Designing a nanobody against glycine cleavage system H protein

A tyrosine on a β-strand, with acidic side chains nearby, is the landmark of this site on the glycine cleavage system H protein from Dikarya. The binder is a nanobody, a single antibody domain. Every structure and every effect on binding described here is predicted by computer, and none is measured.

Target sequence: MLRTAIRPIARTATLAHRQTLIRAPFPALTRSVVTKRYTVEHEWVAFDDSTGLGTIGITDYAQKALGDVVYVEVSEQGTQVAKGEEMGAVESVKAASDIFAPVGGQIAEVNEALEDQPDLLNKSPEQDAMSTCAGWLAKIKLSNPGEFDELLNEDAYKAHCAGSEEAS

Starting nanobody: QVQLVETGGGLVQPGGSLRLSCTASGFTFSKYYMTWYRQAPGKQRELVAVIGSKGGRANYTDSVRGRFTISRDNTKNMVYLQMNSLKPEDTAVYYCNVRSSESWGQGTQVTVSS

In silico complex, binder last:
């Protein structure tokens, strides 16, 4: 049996490369900056500083380690979570992993498409577009935006992943 | 500590049915999704079915979809696998498990043979 017990990614995370969302230059009266950061548990956060919302997902590194995803569970909209608290789980044909809240706050939105299409986590793990083909997990209204600043940037995440691969 | 006890296996003819049960203890059962796995001799353990913590969402591996039904009773801390239209390739030891647990029960043998 290889339900690796295995929370094989649960405590380490770095994404292979940074994704930065692009802002329009002729915009609205308000300007937003969306910045992406990562956890050692292979979650990403795309934080929009104008709304205080962080979009949450798992990294491409994480979905490759999991294999084909067959079930996704995320805490309900309205739930308060603390940074590092379990907020969901992913089951694949090869492994299972907990999802930990990368930042604390209230879950403002969940990606309901994952109920019917859990493989979106494999196909589009780092997409946070409004498309129904995007594999984001949830959006959190951050209680403390400073927690986002504690997360790994892309370079630090890449280094983390490289170290984890050598150790395994 | 997590304890899982599987029952309900047996010898059955092709096309027959069995209902497996799993009694769970040592954790807050209603909080977690549950899974069934199976392992045939000389093969790796493989996922069969998964059911969400509230019992409303379920998914299956392709080889059993439409034939097997996973269910749960959170008042009894039990998860079930109804297996219909059994085939010889379903012969395996069946295990339930909770989420990411490393704790396994002894499993229950299902043998499909004419």
């Amino acid at each position: 049996m290889l339900r690796t017990a295995i929370r094989p990614i649960a405590r380490t995370a770095t994404l292979a490369h940074r994704q930065t969302l692009i802002r329009a230059p002729f915009p609205a009266l308000t300007r937003s900056v969306v910045t992406k950061r990562y956890t050692v548990e292979h979650e990403w956060v795309a934080f929009d500083d104008s709304t205080g919302l962080g979009t949450i997902g798992i990294t491409d590194y994480a979905q490759k380690a999991l294999g084909d995803v067959v079930y996704v569970e995320v805490s309900e909209q309205g739930t308060q979570v603390a940074k590092g608290e379990e907020m969901g789980a992913v089951e694949s044909v090869k492994a299972a992993s907990d999802i930990f809240a990368p930042v604390g706050g209230q879950i403002a939105e969940v990606n309901e498409a994952l109920e019917d299409q859990p493989d979106l986590l494999n196909k589009s793990p780092e997409q946070d577009a409004m498309s129904t083909c995007a594999g984001w997990l949830a959006k959190i209204k951050l209680s403390n935006p400073g927690e986002f600043d504690e997360l790994l940037n892309e370079d630090a995440y890449k280094a983390h992943c490289a170290g984890s691969e050598e150790a395994s | 500590q997590v304890q899982l006890v599987e029952t309900g296996g047996g010898l059955v003819q092709p096309g027959g049915s069995l209902r497996l049960s799993c009694t769970a203890s040592g954790f807050t059962f209603s909080k977690y999704y549950m899974t069934w796995y199976r392992q045939a001799p000389g093969k790796q353990r493989e996922l069969v079915a998964v059911i969400g913590s509230k019992g409303g969402r379920a998914n299956y591996t392709d080889s059993v979809r439409g034939r097997f039904t996973i269910s749960r009773d959170n008042t009894k801390n039990m998860v079930y696998l109804q297996m219909n239209s059994l085939k010889p390739e379903d012969t395996a030891v069946y295990y339930c498990n909770v989420r990411s647990s490393e704790s396994w029960g002894q499993g229950t043998q299902v043998t499909v043979s004419s």

Residues are numbered sequentially along each chain, not by an antibody numbering scheme. In the starting model, the nanobody's Y33, V50 and L47 rest against target strand residues, among them V70, the landmark Y71 and E91. Its K54, R57 and R99 pair with target acids. Each round alters the nanobody and compares the result with the working design, the best one so far.

Round 1. Q: What does V50Q do in CDR2? A: It is predicted to destabilize the complex, so the starting sequence remains the working design. V50 packs against the ring of target Y71, whereas the glutamine variant has no reliable docked arrangement. A longer side chain with a polar amide probably fits this spot less well than compact, nonpolar valine.

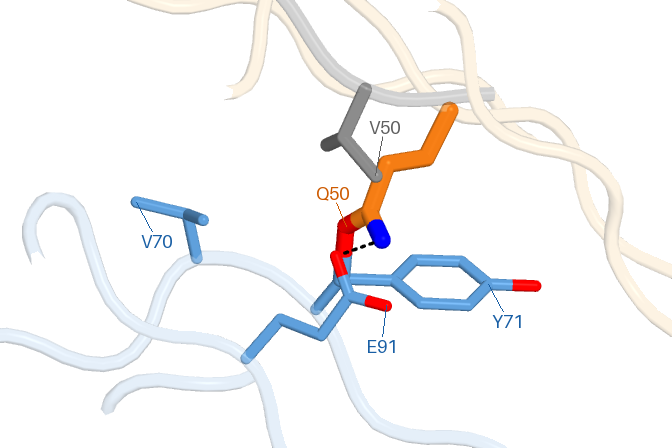
V50Q beside target V70, Y71 and E91, with the old side chain in gray, the new one in orange and target residues in blue. In every panel, a dashed line is a polar contact in that particular model; the text follows the consensus of the predictions, so the two can differ.

Round 2. Q: How does the pair Y32V/S53N fare? A: It scores below the working design and is dropped. Y32 in CDR1 only grazes target E86, and S53 in CDR2 brushes target Y71 and E73. With the ring replaced by a small branched group and the hydroxyl by an amide, the nanobody's placement becomes uncertain. Such light contacts do not explain the loss, and neither change can be blamed alone.

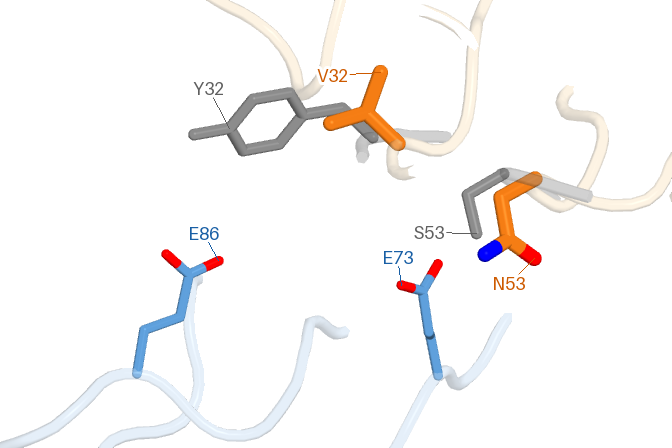
Y32V/S53N with target E73 and E86.

Round 3. Q: What follows from G56D in CDR2? A: The predicted effect is positive, and D56 enters the working design. Neither glycine nor aspartate keeps a steady contact with the target. The gain appears elsewhere, as framework L47 now packs on target V93 and forms a backbone-to-backbone hydrogen bond with it. Replacing flexible glycine may restrain the loop and adjust how the nanobody sits, but the link is only an inference.

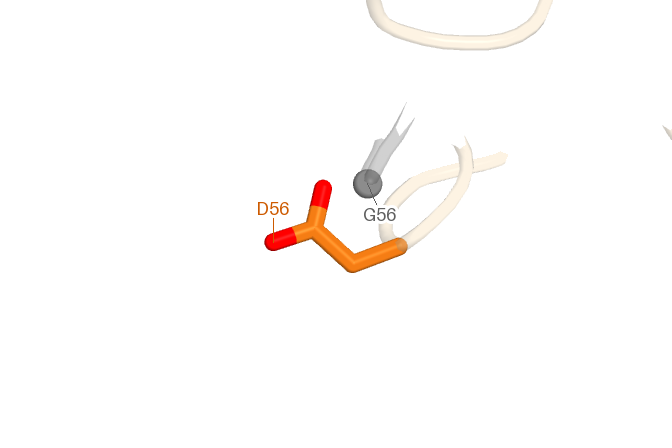
G56D, with no target residue close enough to be drawn.

Round 4. Q: What happens with N59D, also in CDR2? A: It is predicted to be severely damaging, and N59 stays. The asparagine lies against target V70 and hydrogen-bonds to its backbone, while the aspartate variant cannot be placed with confidence. Aspartate has nearly the same shape but cannot donate a hydrogen bond from its side chain. It also brings negative charge to an acidic surface, and either difference could account for the result.

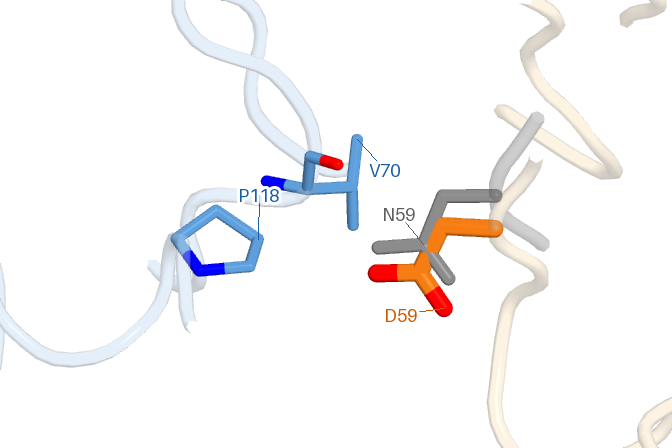
N59D with target V70 and P118.

Round 5. Q: What is the effect of R99A in CDR3? A: The variant scores far below the working design and is discarded. R99 forms a salt bridge with target D98, hydrogen-bonds to the backbone of G88 and packs on A89. With alanine, no dependable binding mode emerges. A methyl group has neither the reach nor the charge of arginine, which probably leaves this part of the interface unanchored.

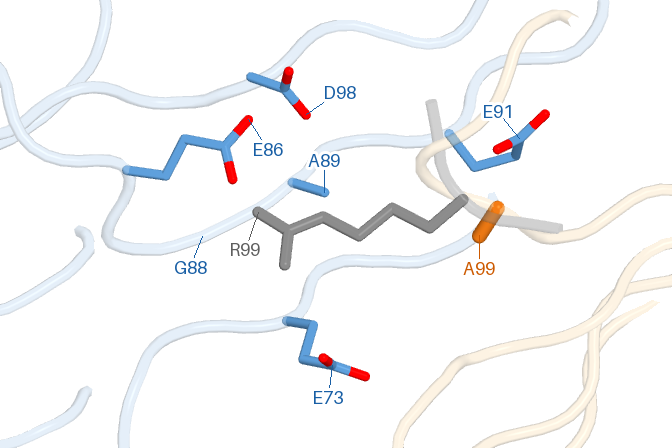
R99A overlaid on the working design's pose, with target residues including E86, G88, A89 and D98.

Round 6. Q: How does V50Y compare? A: It is predicted to destabilize the complex sharply, so valine is kept. The packing of V50 on target Y71 gives way to a model with no trustworthy orientation. Aromatic rings can stack well, but they need room. Taken with the glutamine result, this suggests a tight space that suits a small side chain.

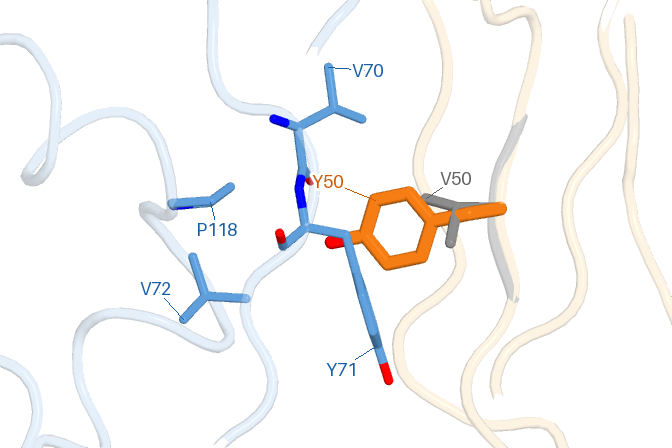
V50Y overlaid on the working design's pose, with target V70, Y71, V72 and P118.

Round 7. Q: What comes of combining V50M/R99Y? A: The predicted effect is strongly negative, and neither change is retained. Methionine lengthens the side chain that meets target Y71, while tyrosine removes the charge that pairs with target D98. The docking is too uncertain to assign new contacts. Since both changes arrive together, this round cannot show whether methionine alone would fit.

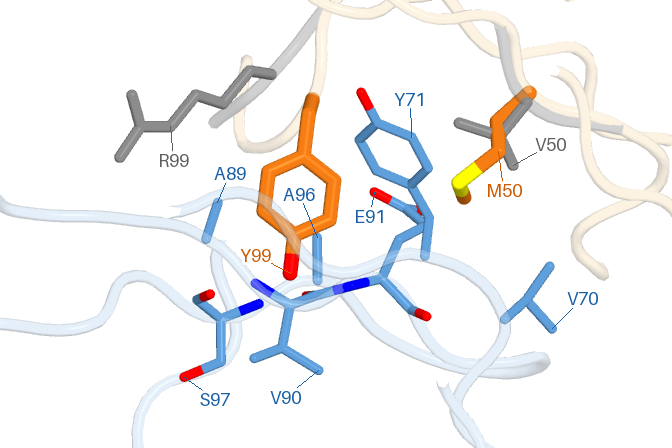
V50M/R99Y overlaid on the working design's pose, with target residues including Y71, A89 and E91.

Round 8. Q: Where does R99I leave the design? A: It scores far below the working design, which keeps its arginine. Isoleucine could in principle pack on target A89, but its side chain can neither hydrogen-bond to G88 nor pair with D98. The variant finds no convincing fit, suggesting that nonpolar packing alone is not enough here.

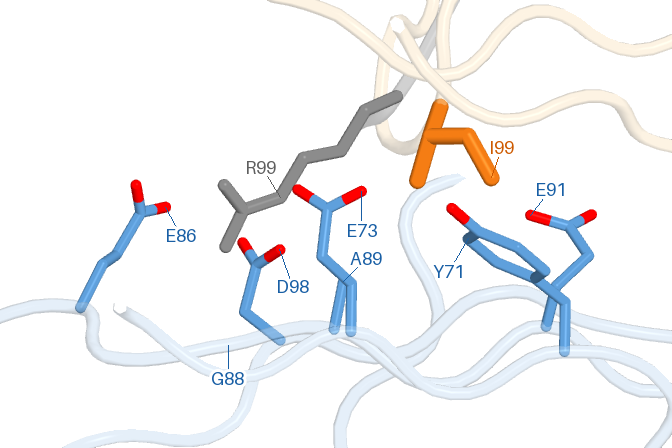
R99I overlaid on the working design's pose, with target residues including G88, A89 and D98.

Round 9. Q: And what about R99F? A: This change is predicted to be highly damaging and is set aside. Phenylalanine offers a broad surface but no charge for target D98, and the geometry of the complex is again unresolved. Small, branched and aromatic replacements all fare badly, so the likely requirement is the long, positively charged side chain of arginine.

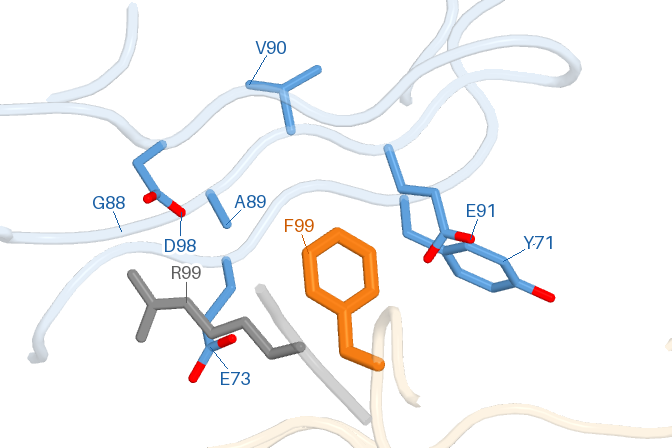
R99F with target residues including G88, A89 and D98.

Round 10. Q: What does Y33F/G52S do across CDR1 and CDR2? A: The pair is predicted to destabilize the complex greatly and is not adopted. Y33 packs on target Y71, A89 and E91 and hydrogen-bonds to E91, while G52 makes only glancing contact with Y71. The variant yields no credible docked structure. Phenylalanine lacks the hydroxyl for E91, and serine adds a polar group near Y71, but their effects cannot be separated.

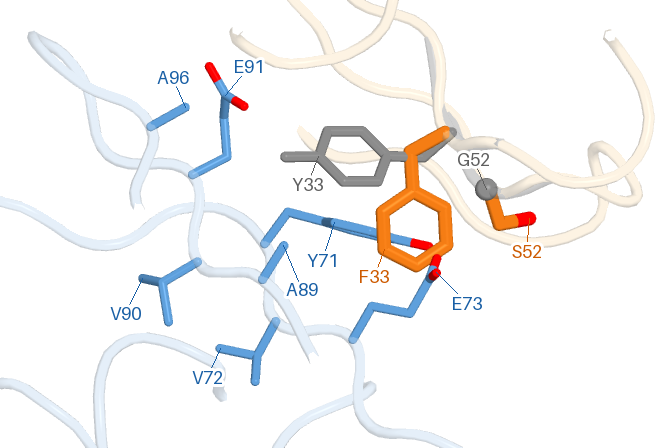
Y33F/G52S overlaid on the working design's pose, with target residues including Y71, A89 and E91.

Round 11. Q: How does R57N in CDR2 turn out? A: Its predicted effect is strongly negative, so R57 remains. The arginine lies along target Y71 and helix residue E115 and hydrogen-bonds to the backbone of V72. With asparagine, the nanobody's position is poorly defined. The amide can still form hydrogen bonds, but it is probably too short to span these residues, and it lacks a charge to complement the acidic surface.

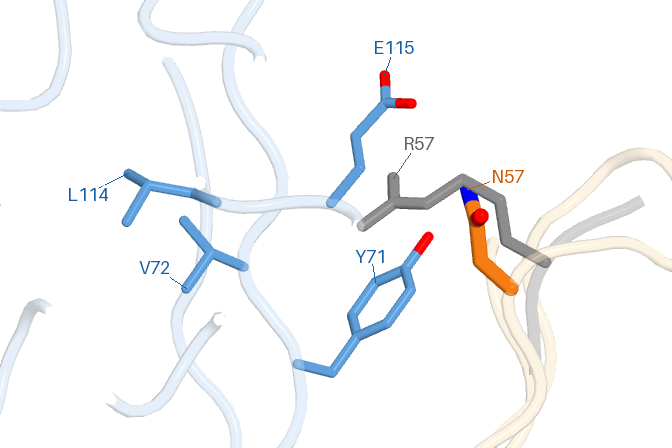
R57N with target Y71, V72, L114 and E115.

Round 12. Q: What is the result of E102D in CDR3? A: It is predicted to be tolerated, scoring about level with the working design, which keeps E102. Neither residue holds a lasting contact with the target. Shortening the side chain while preserving its charge plausibly leaves the interface undisturbed.

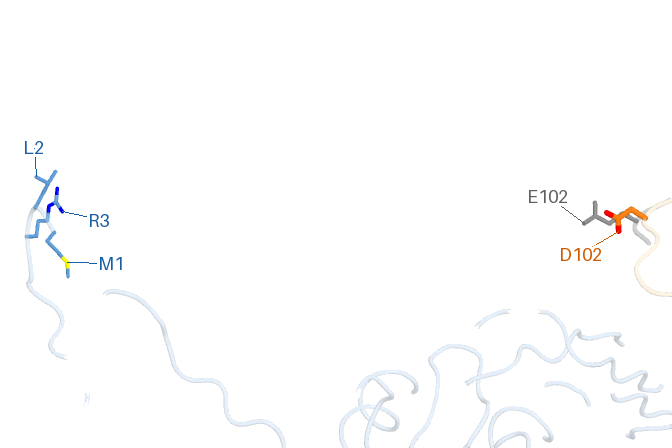
E102D with target M1, L2 and R3.

Round 13. Q: What does G52A do in CDR2? A: It is predicted to be advantageous, and A52 joins D56 in the working design. Like glycine, alanine only skims target Y71, so the contacts do not explain the gain. A methyl group may steady the loop without adding a polar atom. The serine tried here is no clean comparison, because it came with Y33F.

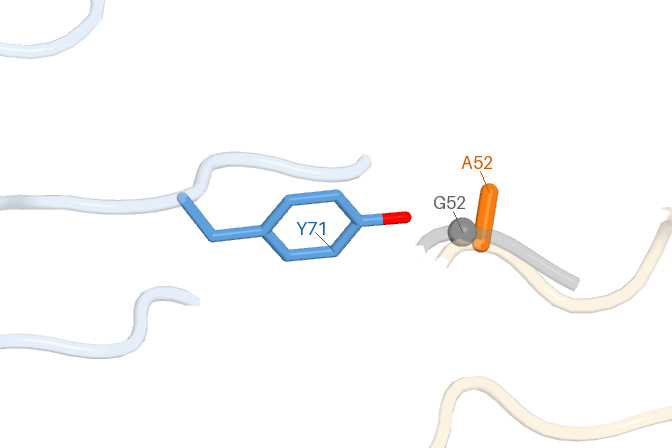
G52A with target Y71.

Round 14. Q: How does K31E/Y33R in CDR1 perform? A: The pair is predicted to stabilize the complex greatly, and both changes are carried forward. Position 31 has no steady target contact as either lysine or glutamate. R33 preserves the tyrosine's packing on target Y71 and E91, gives up A89, and forms salt bridges with E73 and E91. Elsewhere, the nanobody's T35 stops packing on E91, and its R99 loses the hydrogen bond to G88. Placing a positive charge between target acids is a plausible source of the gain, although neither change is tested alone.

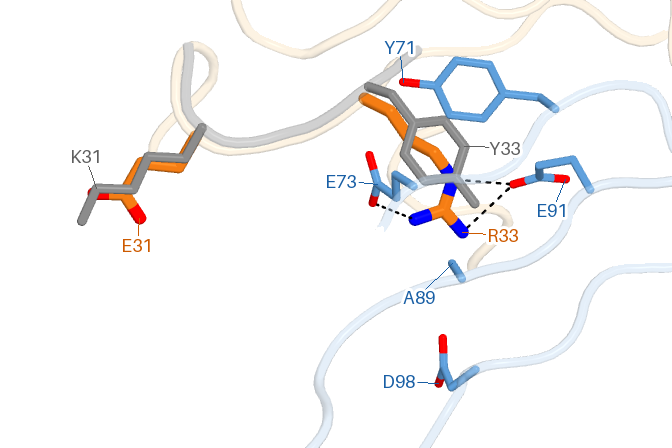
K31E/Y33R with target Y71, E73, A89, E91 and D98.

Round 15. Q: What happens with R33P? A: The variant scores far below the working design, and R33 is retained. Arginine packs on target Y71 and bridges to E73 and E91, whereas the proline variant has no well-supported placement. Proline is short and uncharged, and it may also distort the backbone. The variants tried at position 33 are consistent with a need for a long side chain whose tip can hydrogen-bond to E91.

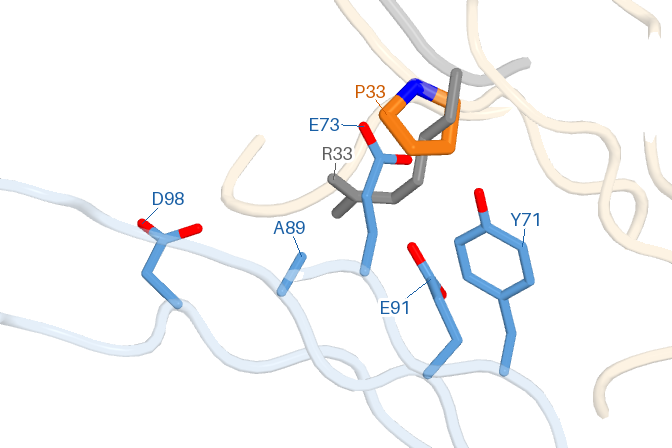
R33P with target Y71, E73, A89, E91 and D98.

The best design overall is the one from round 14, carrying K31E/Y33R/G52A/G56D. It scores far above the starting nanobody, and its interface is predicted with confidence.

Final nanobody: QVQLVETGGGLVQPGGSLRLSCTASGFTFSEYRMTWYRQAPGKQRELVAVIASKGDRANYTDSVRGRFTISRDNTKNMVYLQMNSLKPEDTAVYYCNVRSSESWGQGTQVTVSS

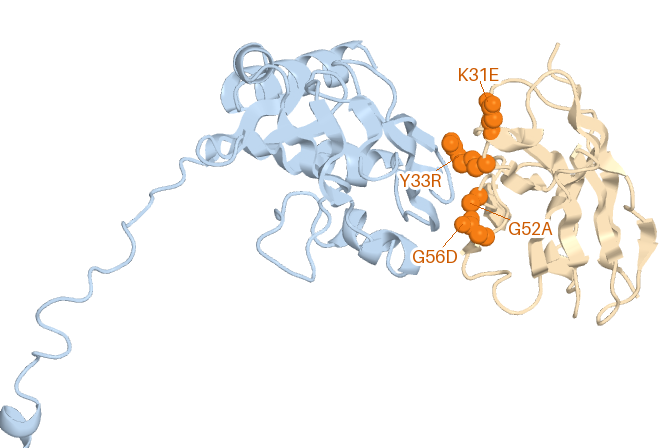
The whole final complex, with the target in pale blue, the nanobody in pale orange and side chains that differ from the start as orange spheres.

What does this target want from a binder? The predictions favor nonpolar packing on its V70 and Y71, surrounded by positive charges and hydrogen-bond donors. On the nanobody, that means arginine at 33 for target E73 and E91, at 99 for E86 and D98, and at 57 to reach Y71, E115 and the V72 backbone. They also favor compact valine at 50 against Y71 and asparagine at 59 for the V70 backbone. In the final model, the nanobody's Y37 and S100 hydrogen-bond to target E91, and its L47 lies against V70, S92 and V93, though these positions are untested.

Away from the main contacts, the predictions prefer alanine at 52 and aspartate at 56 to glycine. They argue against larger side chains at 50, a negative charge at 59, proline at 33, and short or uncharged replacements for the arginines at 57 and 99.